The target is a DinB-like domain-containing protein from Bacteroidota.

Target sequence: MKMKKNAVNALLSEYKKAILELQNVIRNISDENLALIADAETRDEDCKSIQTVLAHVVNSGYGYCVYIRNSKNDTAERPQKLIRKSAEDYITDLNTVLQFTDETFKEIYDEDLERFSEPEKMKTSWGQFYDIEQLFEHAIVHILRHRRQIENFKTKLAI

Starting nanobody, numbered sequentially like the target: QVQLQESGGGLVQAGGSLRLSCAASGSTFSSYNMGWYRQAPGKQRELVAVIMNRFTLYADSVKGRFTISRDNAKNTVYLQMDSLRPEDTAVYYCNALNTKNPNEQYWGQGTQVTVSS

This is the structural model for those sequences.
């Protein structure tokens, strides 16, 4: 009987914390500064500006949930990626990602987090096989890495 | 399609309290995350509170003063607002977000809250 959610709740609390910290970093960035090209030399179009990094983070957040839902035959589609003009719109998007994530984990218990054989894991578009715990550990670090990237862009842009 | 109707707004002195209600109709209420947002004149709409399965999210400016709650039997979400300040003056909007499709969300028409000094 799958009754416990202690590890699930701890994992989602860290995810919530990562989202809130990212929102604080971007909260006062002007529309103009959001769109500034901070890395003109990157080959990754998602990494050129704070604006494009945030669009990528939001889209990835939905994507992690879609992997989990599809693995449980709860078919879901990733929302269309949107480029927002304001930091406040991205703060709202990140709140929506957290809500989508909370619902995705509604019927996930501690015993569901780990799997040890590849056929039981989710294959991602980047070639990795993850159980739910590995996927959301990746999701947390993904937010943390891009928060640091944005902090570096703010320093480079003197904002 | 979901229809949302806010009530309970009005004029109140600083330090006072109000309770906002949002009644939902049309679709299964349990399929939606419910929340409250507000918009002051000349400012962007901001999150006030969202009630989820395991989390309740509050704006920092309202923590400890506002409480969101939900009654699924009545298809209603509430916002209890205590220790009101003039900076809480805004139009308050109820929001319903589809938990399976985040592009599908609904807004009420809003209710005015005015906090006088």
């Amino acid at each position: 009987m799958k009754m416990k959610k202690n590890a699930v709740n701890a994992l989602l609390s860290e995810y919530k914390k990562a989202i809130l910290e990212l929102q604080n970093v971007i909260r006062n960035i002007s529309d103009e500064n959001l769109a500034l090209i901070a890395d003109a030399e990157t080959r990754d179009e998602d990494c050129k500006s704070i604006q494009t990094v945030l669009a990528h983070v939001v889209n990835s957040g939905y994507g992690y949930c879609v992997y989990i839902r599809n693995s449980k035959n709860d078919t879901a589609e990733r929302p269309q990626k949107l480029i927002r003009k304001s930091a406040e719109d991205y703060i709202t998007d990140l709140n929506t990602v957290l809500q989508f994530t909370d619902e995705t984990f509604k019927e996930i218990y501690d015993e569901d987090l780990e799997r040890f054989s590849e056929p039981e894991k989710m294959k991602t578009s980047w070639g990795q096989f993850y159980d739910i715990e590995q996927l959301f550990e990746h999701a947390i670090v993904h937010i943390l890495r891009h928060r640091r990237q944005i902090e570096n862009f703010k320093t480079k842009l003197a904002i | 399609q979901v229809q949302l109707q806010e009530s309970g707004g009005g004029l109140v002195q600083a330090g006072g309290s109000l309770r906002l209600s949002c009644a939902a109709s049309g679709s299964t209420f349990s399929s939606y995350n419910m929340g409250w947002y507000r918009q002051a004149p000349g400012k962007q709409r901001e999150l006030v509170a969202v009630i989820m399965n395991r989390f309740t999210l509050y704006a920092d400016s309202v923590k400890g003063r506002f409480t969101i709650s939900r009654d699924n039997a009545k298809n209603t979400v509430y916002l209890q607002m205590d220790s009101l300040r003039p900076e809480d003056t805004a139009v308050y909007y109820c929001n319903a977000l589809n938990t399976k499709n985040p592009n599908e969300q609904y807004w009420g028409q809003g209710t005015q809250v005015t906090v006088s000094s």

All structures and binding changes here are a computer model's predictions, not experimental observations.

What happens when Asn101Phe puts an aromatic ring into the binder's CDR3?

Result: The mutation is predicted to be advantageous and is kept. Asn101 only grazes target Phe100, and the new phenylalanine has no steady partner, so the contacts do not explain the gain.

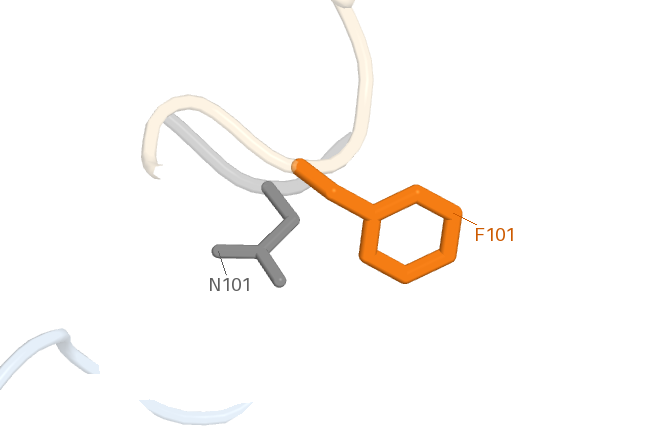
Asn101Phe, with no target residue near enough to draw; close-ups show old side chains in gray, new ones in orange and target residues in blue. Throughout, dashed lines are the polar contacts of just the one model drawn; only those that persist from model to model count as bonds in the text.

How does the binder respond to Arg54His in CDR2?

Result: The predicted effect is positive, and His54 is carried forward. Arg54 forms a salt bridge with target Asp102 and hydrogen-bonds to Asn9, but holds its positive charge near Lys5. Histidine hydrogen-bonds to target Lys5 and Asp102, and its ring rests against Leu12, Asp102 and Phe105. Relieving the repulsion while filling this partly hydrophobic site probably outweighs the lost salt bridge.

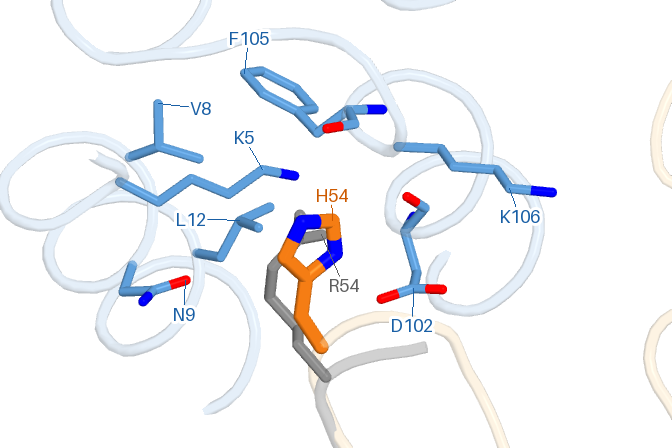
Arg54His among target Lys5, Asn9, Leu12, Asp102 and Phe105.

What does Asn53Thr+Phe101Arg do, changing CDR2 and CDR3 together?

Result: The calculation disfavors the pair relative to the best design so far, so it is dropped. The binder's Asn53 side chain hydrogen-bonds to target Asp102 and Glu103 and lies against Lys106, whereas threonine keeps only the backbone bond to Asp102. In CDR3, Phe101, now modelled against target Glu77, gives way to an arginine without a stable contact. Either loss could contribute.

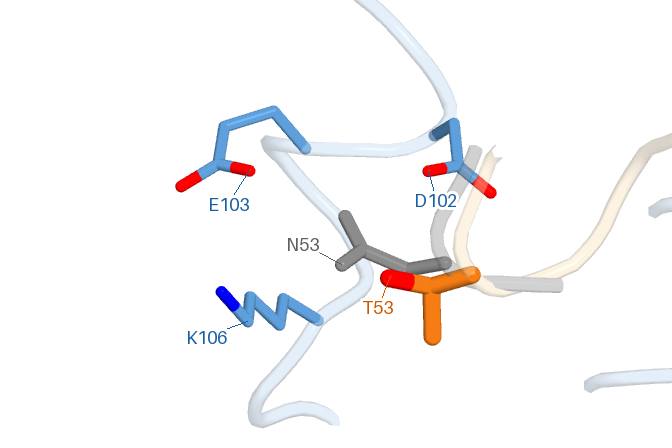
Asn53Thr beside target Asp102, Glu103 and Lys106.

And what of Asn53Thr alone?

Result: It is predicted to diminish binding sharply, and Asn53 stays. Again only the backbone bond to target Asp102 survives at this position. Short, branched threonine apparently cannot reach the acidic groups as asparagine's amide does. The contacts leave unclear why the penalty is milder alongside Arg101.

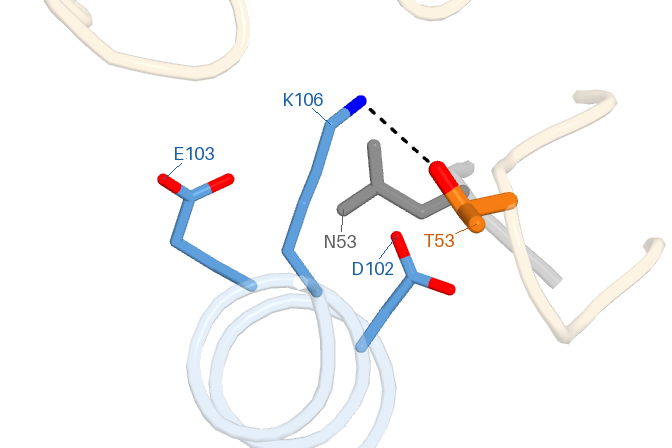
Asn53Thr with target Asp102, Glu103 and Lys106.

Next door in CDR2, what follows from His54Asn?

Result: The predicted effect is strongly negative, so His54 remains. Asparagine still hydrogen-bonds to target Asp102 but loses histidine's contacts with Lys5, Leu12 and Phe105. This suggests that the site needs enough bulk to reach its hydrophobic residues as well as a polar group.

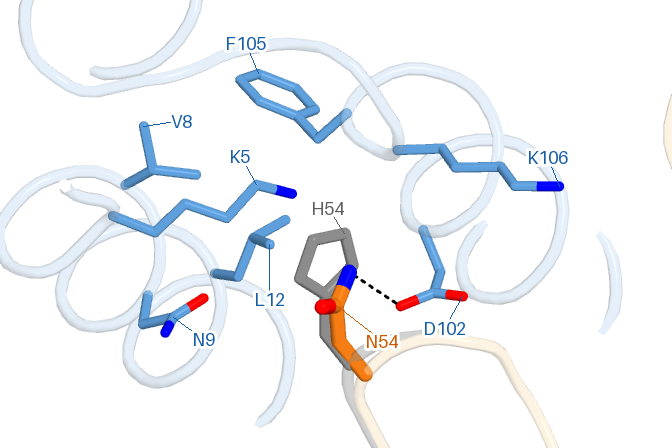
His54Asn near target Lys5, Leu12, Asp102 and Phe105.

What if Asn53Gly removes a CDR2 side chain altogether?

Result: The mutation is predicted to be highly damaging and is discarded. The model cannot place this variant reliably, so its contacts are unknown. Glycine lacks the amide that engages target Asp102 and Glu103, and it may also loosen the loop.

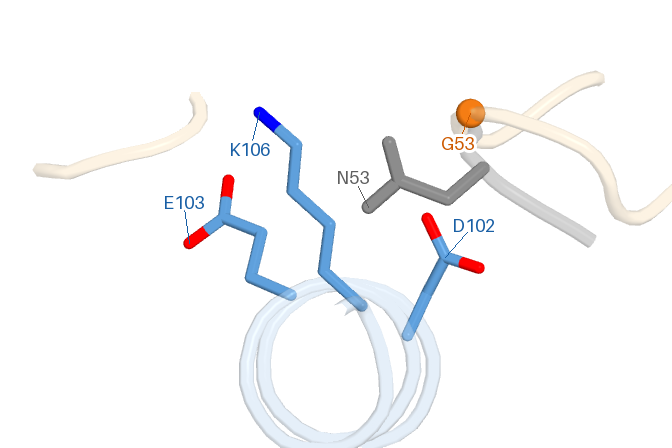
Asn53Gly next to target Asp102, Glu103 and Lys106.

How does a positive charge fare in CDR2, through Met52Lys?

Result: The calculation strongly disfavors it, and Met52 is retained. Methionine lies against target Leu98, Gln99 and Asp102, while the lysine variant has no dependable binding position. Despite the acid nearby, tucking a charge into a spot suited to a nonpolar chain is probably costly.

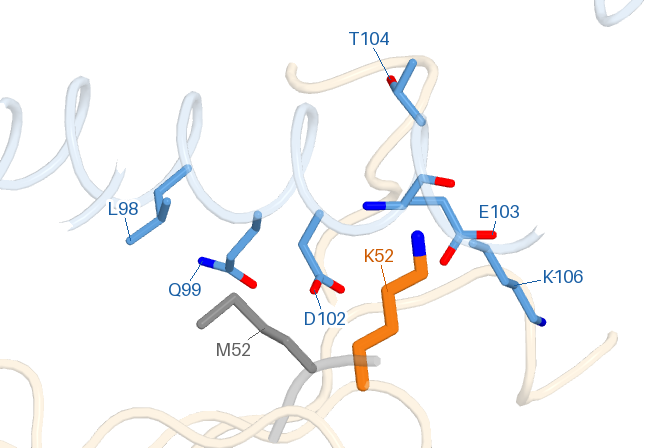
Met52Lys, overlaid on the earlier design's pose, with target Leu98, Gln99 and Asp102.

What difference does a hydroxyl make, with Phe55Tyr in CDR2?

Result: Binding is predicted to diminish greatly, so Phe55 stays. Its ring nestles against target Leu12, Lys16 and Leu98, a largely hydrophobic patch. No trustworthy arrangement emerges for tyrosine, but its hydroxyl plausibly crowds the patch or is buried without a partner.

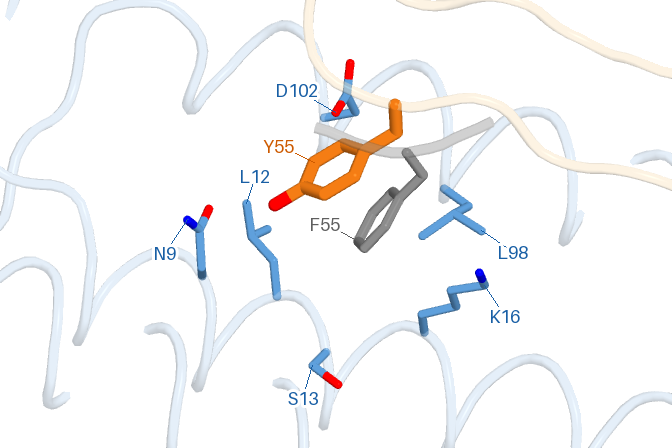
Phe55Tyr, overlaid on the earlier design's pose, with target Leu12, Lys16 and Leu98.

What comes of Asn53His+Lys100Tyr, which adds a ring to both CDR2 and CDR3?

Result: The pair is predicted to be very damaging and is set aside. It replaces the binder's amide facing target Asp102 and Glu103, along with a lysine whose backbone hydrogen-bonds to that of target Glu77. The variant's placement is uncertain, and neither mutation can be singled out, though the other replacements of Asn53 make that position a suspect.

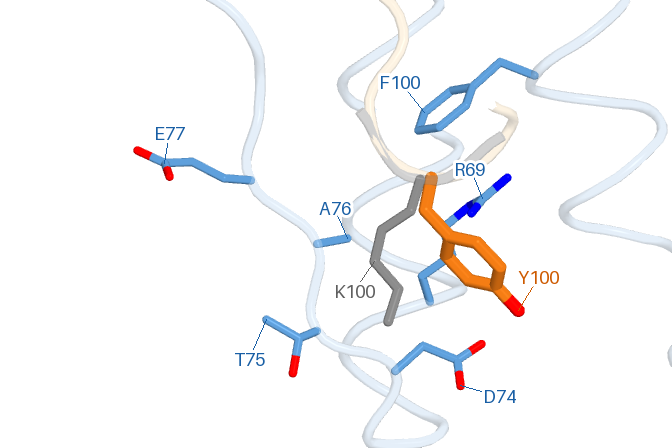
Lys100Tyr near target Arg69, Asp74 and Glu77.

How does the binder take His54Gly+Lys100Arg?

Result: The predicted effect is heavily negative, and neither mutation is kept. Glycine removes the CDR2 ring that touches target Leu12 and Phe105, while arginine preserves the CDR3 charge near target Glu77. With no reliable complex to inspect, the missing ring is the likelier cause, but this round cannot separate them.

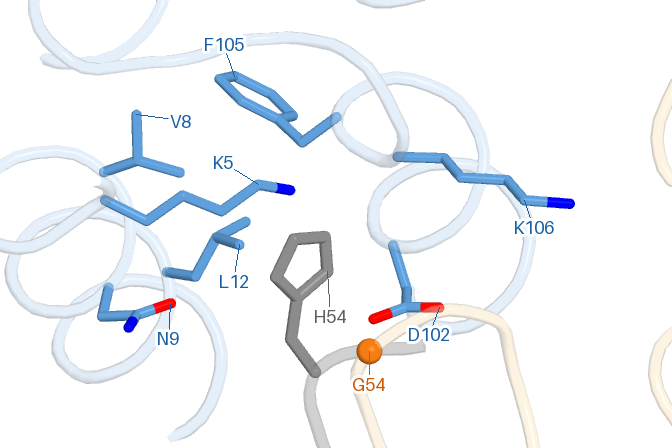
His54Gly, overlaid on the earlier design's pose, with target Lys5, Leu12, Asp102 and Phe105.

What happens when Asn33Pro+Asn103Ile replaces polar residues in CDR1 and CDR3?

Result: The pair is predicted to boost binding and becomes the best design so far. Pro33 rests on target Gln99, as the asparagine did. Where Asn103 only brushed target Pro79, isoleucine settles against Tyr62, Pro79 and Phe100, displacing the binder's Pro102 from Tyr62 and Pro79. Binder Gln105 also gains a hydrogen bond to target Thr96, while Lys100 loses its backbone bond to target Glu77 and nears the like-charged Arg69. Better hydrophobic packing is a plausible explanation, although neither mutation is tested alone.

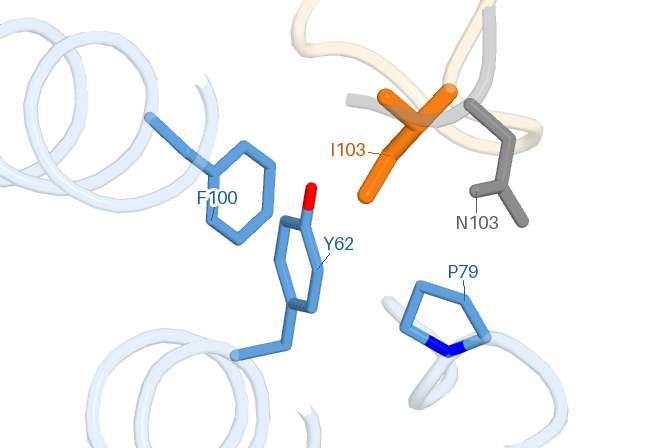
Asn103Ile with target Tyr62, Pro79 and Phe100, the old binder overlaid on the new pose.

On this background, what does His54Gly do by itself?

Result: It is strongly disfavored by the calculation, so His54 stays. The model again finds no convincing placement. Glycine cannot supply histidine's side-chain bonds to target Lys5 and Asp102 or cover Leu12 and Phe105, a loss that could also account for the earlier result with Lys100Arg.

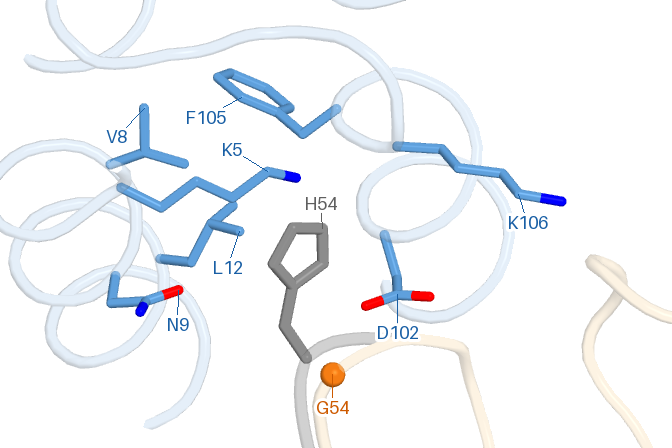
His54Gly, overlaid on the earlier design's pose, beside target Lys5, Leu12, Asp102 and Phe105.

What is the effect of Met52Pro+Ile103Tyr, in CDR2 and CDR3?

Result: The combination is predicted to diminish binding substantially and is dropped. Met52 leans on target Gln99 and Asp102, whereas proline scarcely reaches Asp102 and may distort CDR2. Tyr103 keeps isoleucine's partners and adds a hydrogen bond to the backbone of target Glu77. The contacts therefore point toward proline, without clearing tyrosine.

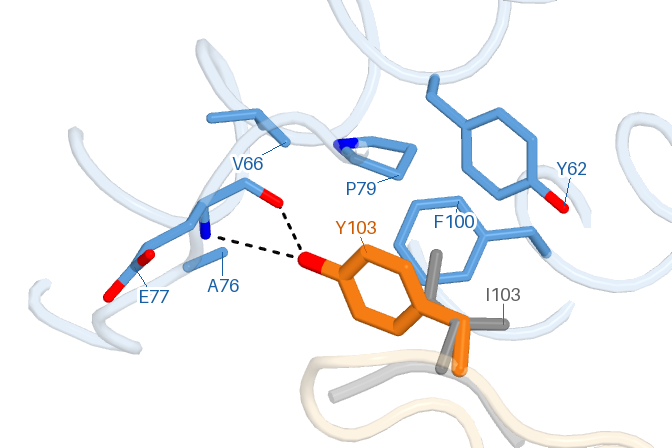
Ile103Tyr among target Tyr62, Glu77, Pro79 and Phe100.

What does a hydroxyl do in CDR3, with Phe101Tyr?

Result: The mutation is predicted to be tolerated, with essentially no change, so Phe101 remains. Phenylalanine lies against target Glu77, and tyrosine makes only glancing contact with it. This position probably sits at the interface's edge, where a hydroxyl can face water.

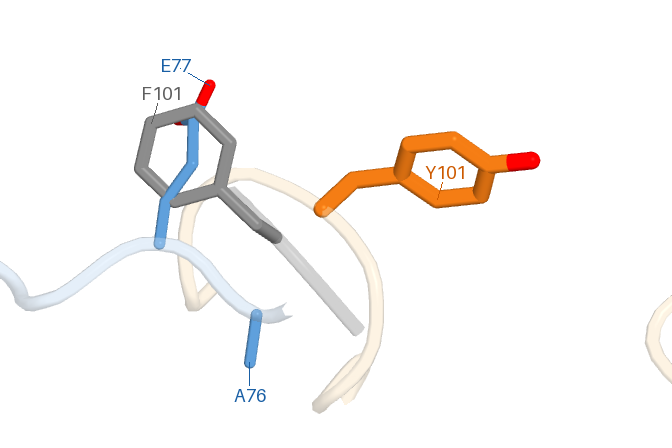
Phe101Tyr beside target Ala76 and Glu77.

How does Pro33Asn+Leu97Asn fare, restoring the original CDR1 residue while altering CDR3?

Result: The predicted effect is strongly negative, and the pair is rejected. Pro33 sits against target Gln99, and Leu97 against Thr96 and Gln99, but both asparagines make only faint contact. Binder Val50 also leaves Gln99, and Asn53 loses its bond to target Glu103. Nonpolar cover of this helix seems to matter, though the blame cannot be divided.

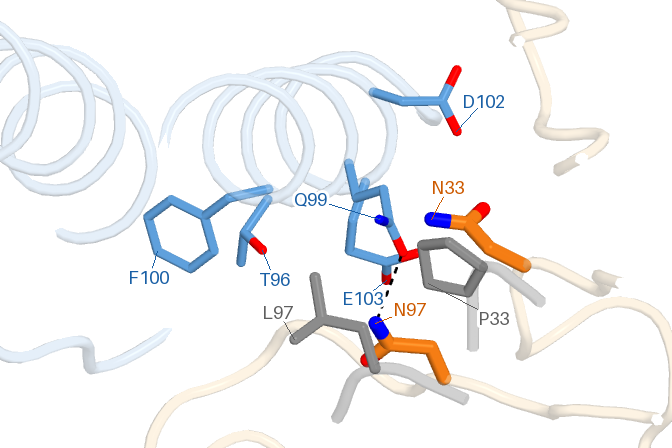
Leu97Asn and Pro33Asn near target Thr96, Gln99 and Asp102.

The best design overall carries Asn33Pro+Arg54His+Asn101Phe+Asn103Ile. It is predicted to bind far better than the starting nanobody, with a confidently modelled interface.

Final sequence: QVQLQESGGGLVQAGGSLRLSCAASGSTFSSYPMGWYRQAPGKQRELVAVIMNHFTLYADSVKGRFTISRDNAKNTVYLQMDSLRPEDTAVYYCNALNTKFPIEQYWGQGTQVTVSS

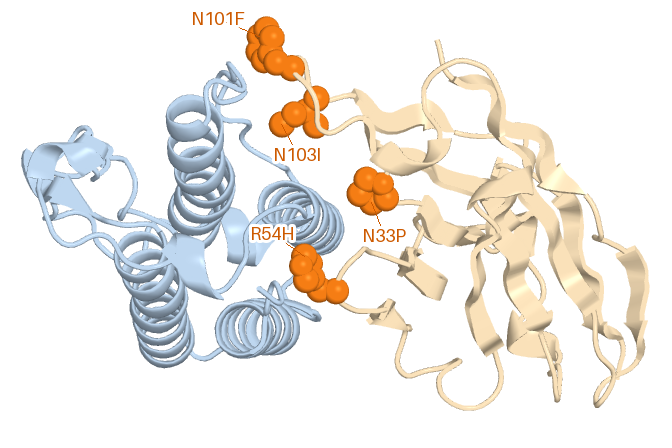
The final complex, with the target pale blue, the binder pale orange and side chains that differ from the start as orange spheres.

The predictions favor a binder whose CDR2 closely fits the helical surface around target Asp102. They prefer asparagine at binder position 53, bonding to target Asp102 and Glu103, and histidine at 54, linking Lys5 and Asp102 while covering Leu12 and Phe105. Around these, they favor nonpolar side chains: binder Met52 against target Gln99 and Asp102, Phe55 against Lys16 and Leu98, and, on evidence from paired mutations, Pro33 and Leu97 over Gln99 and Ile103 against Tyr62, Pro79 and Phe100. Binder position 101 accepts either phenylalanine or tyrosine. The calculations argue against threonine or glycine at binder position 53, small side chains at 54, lysine at 52 and tyrosine at 55, and less certainly against proline at 52, histidine at 53 and asparagine at 97.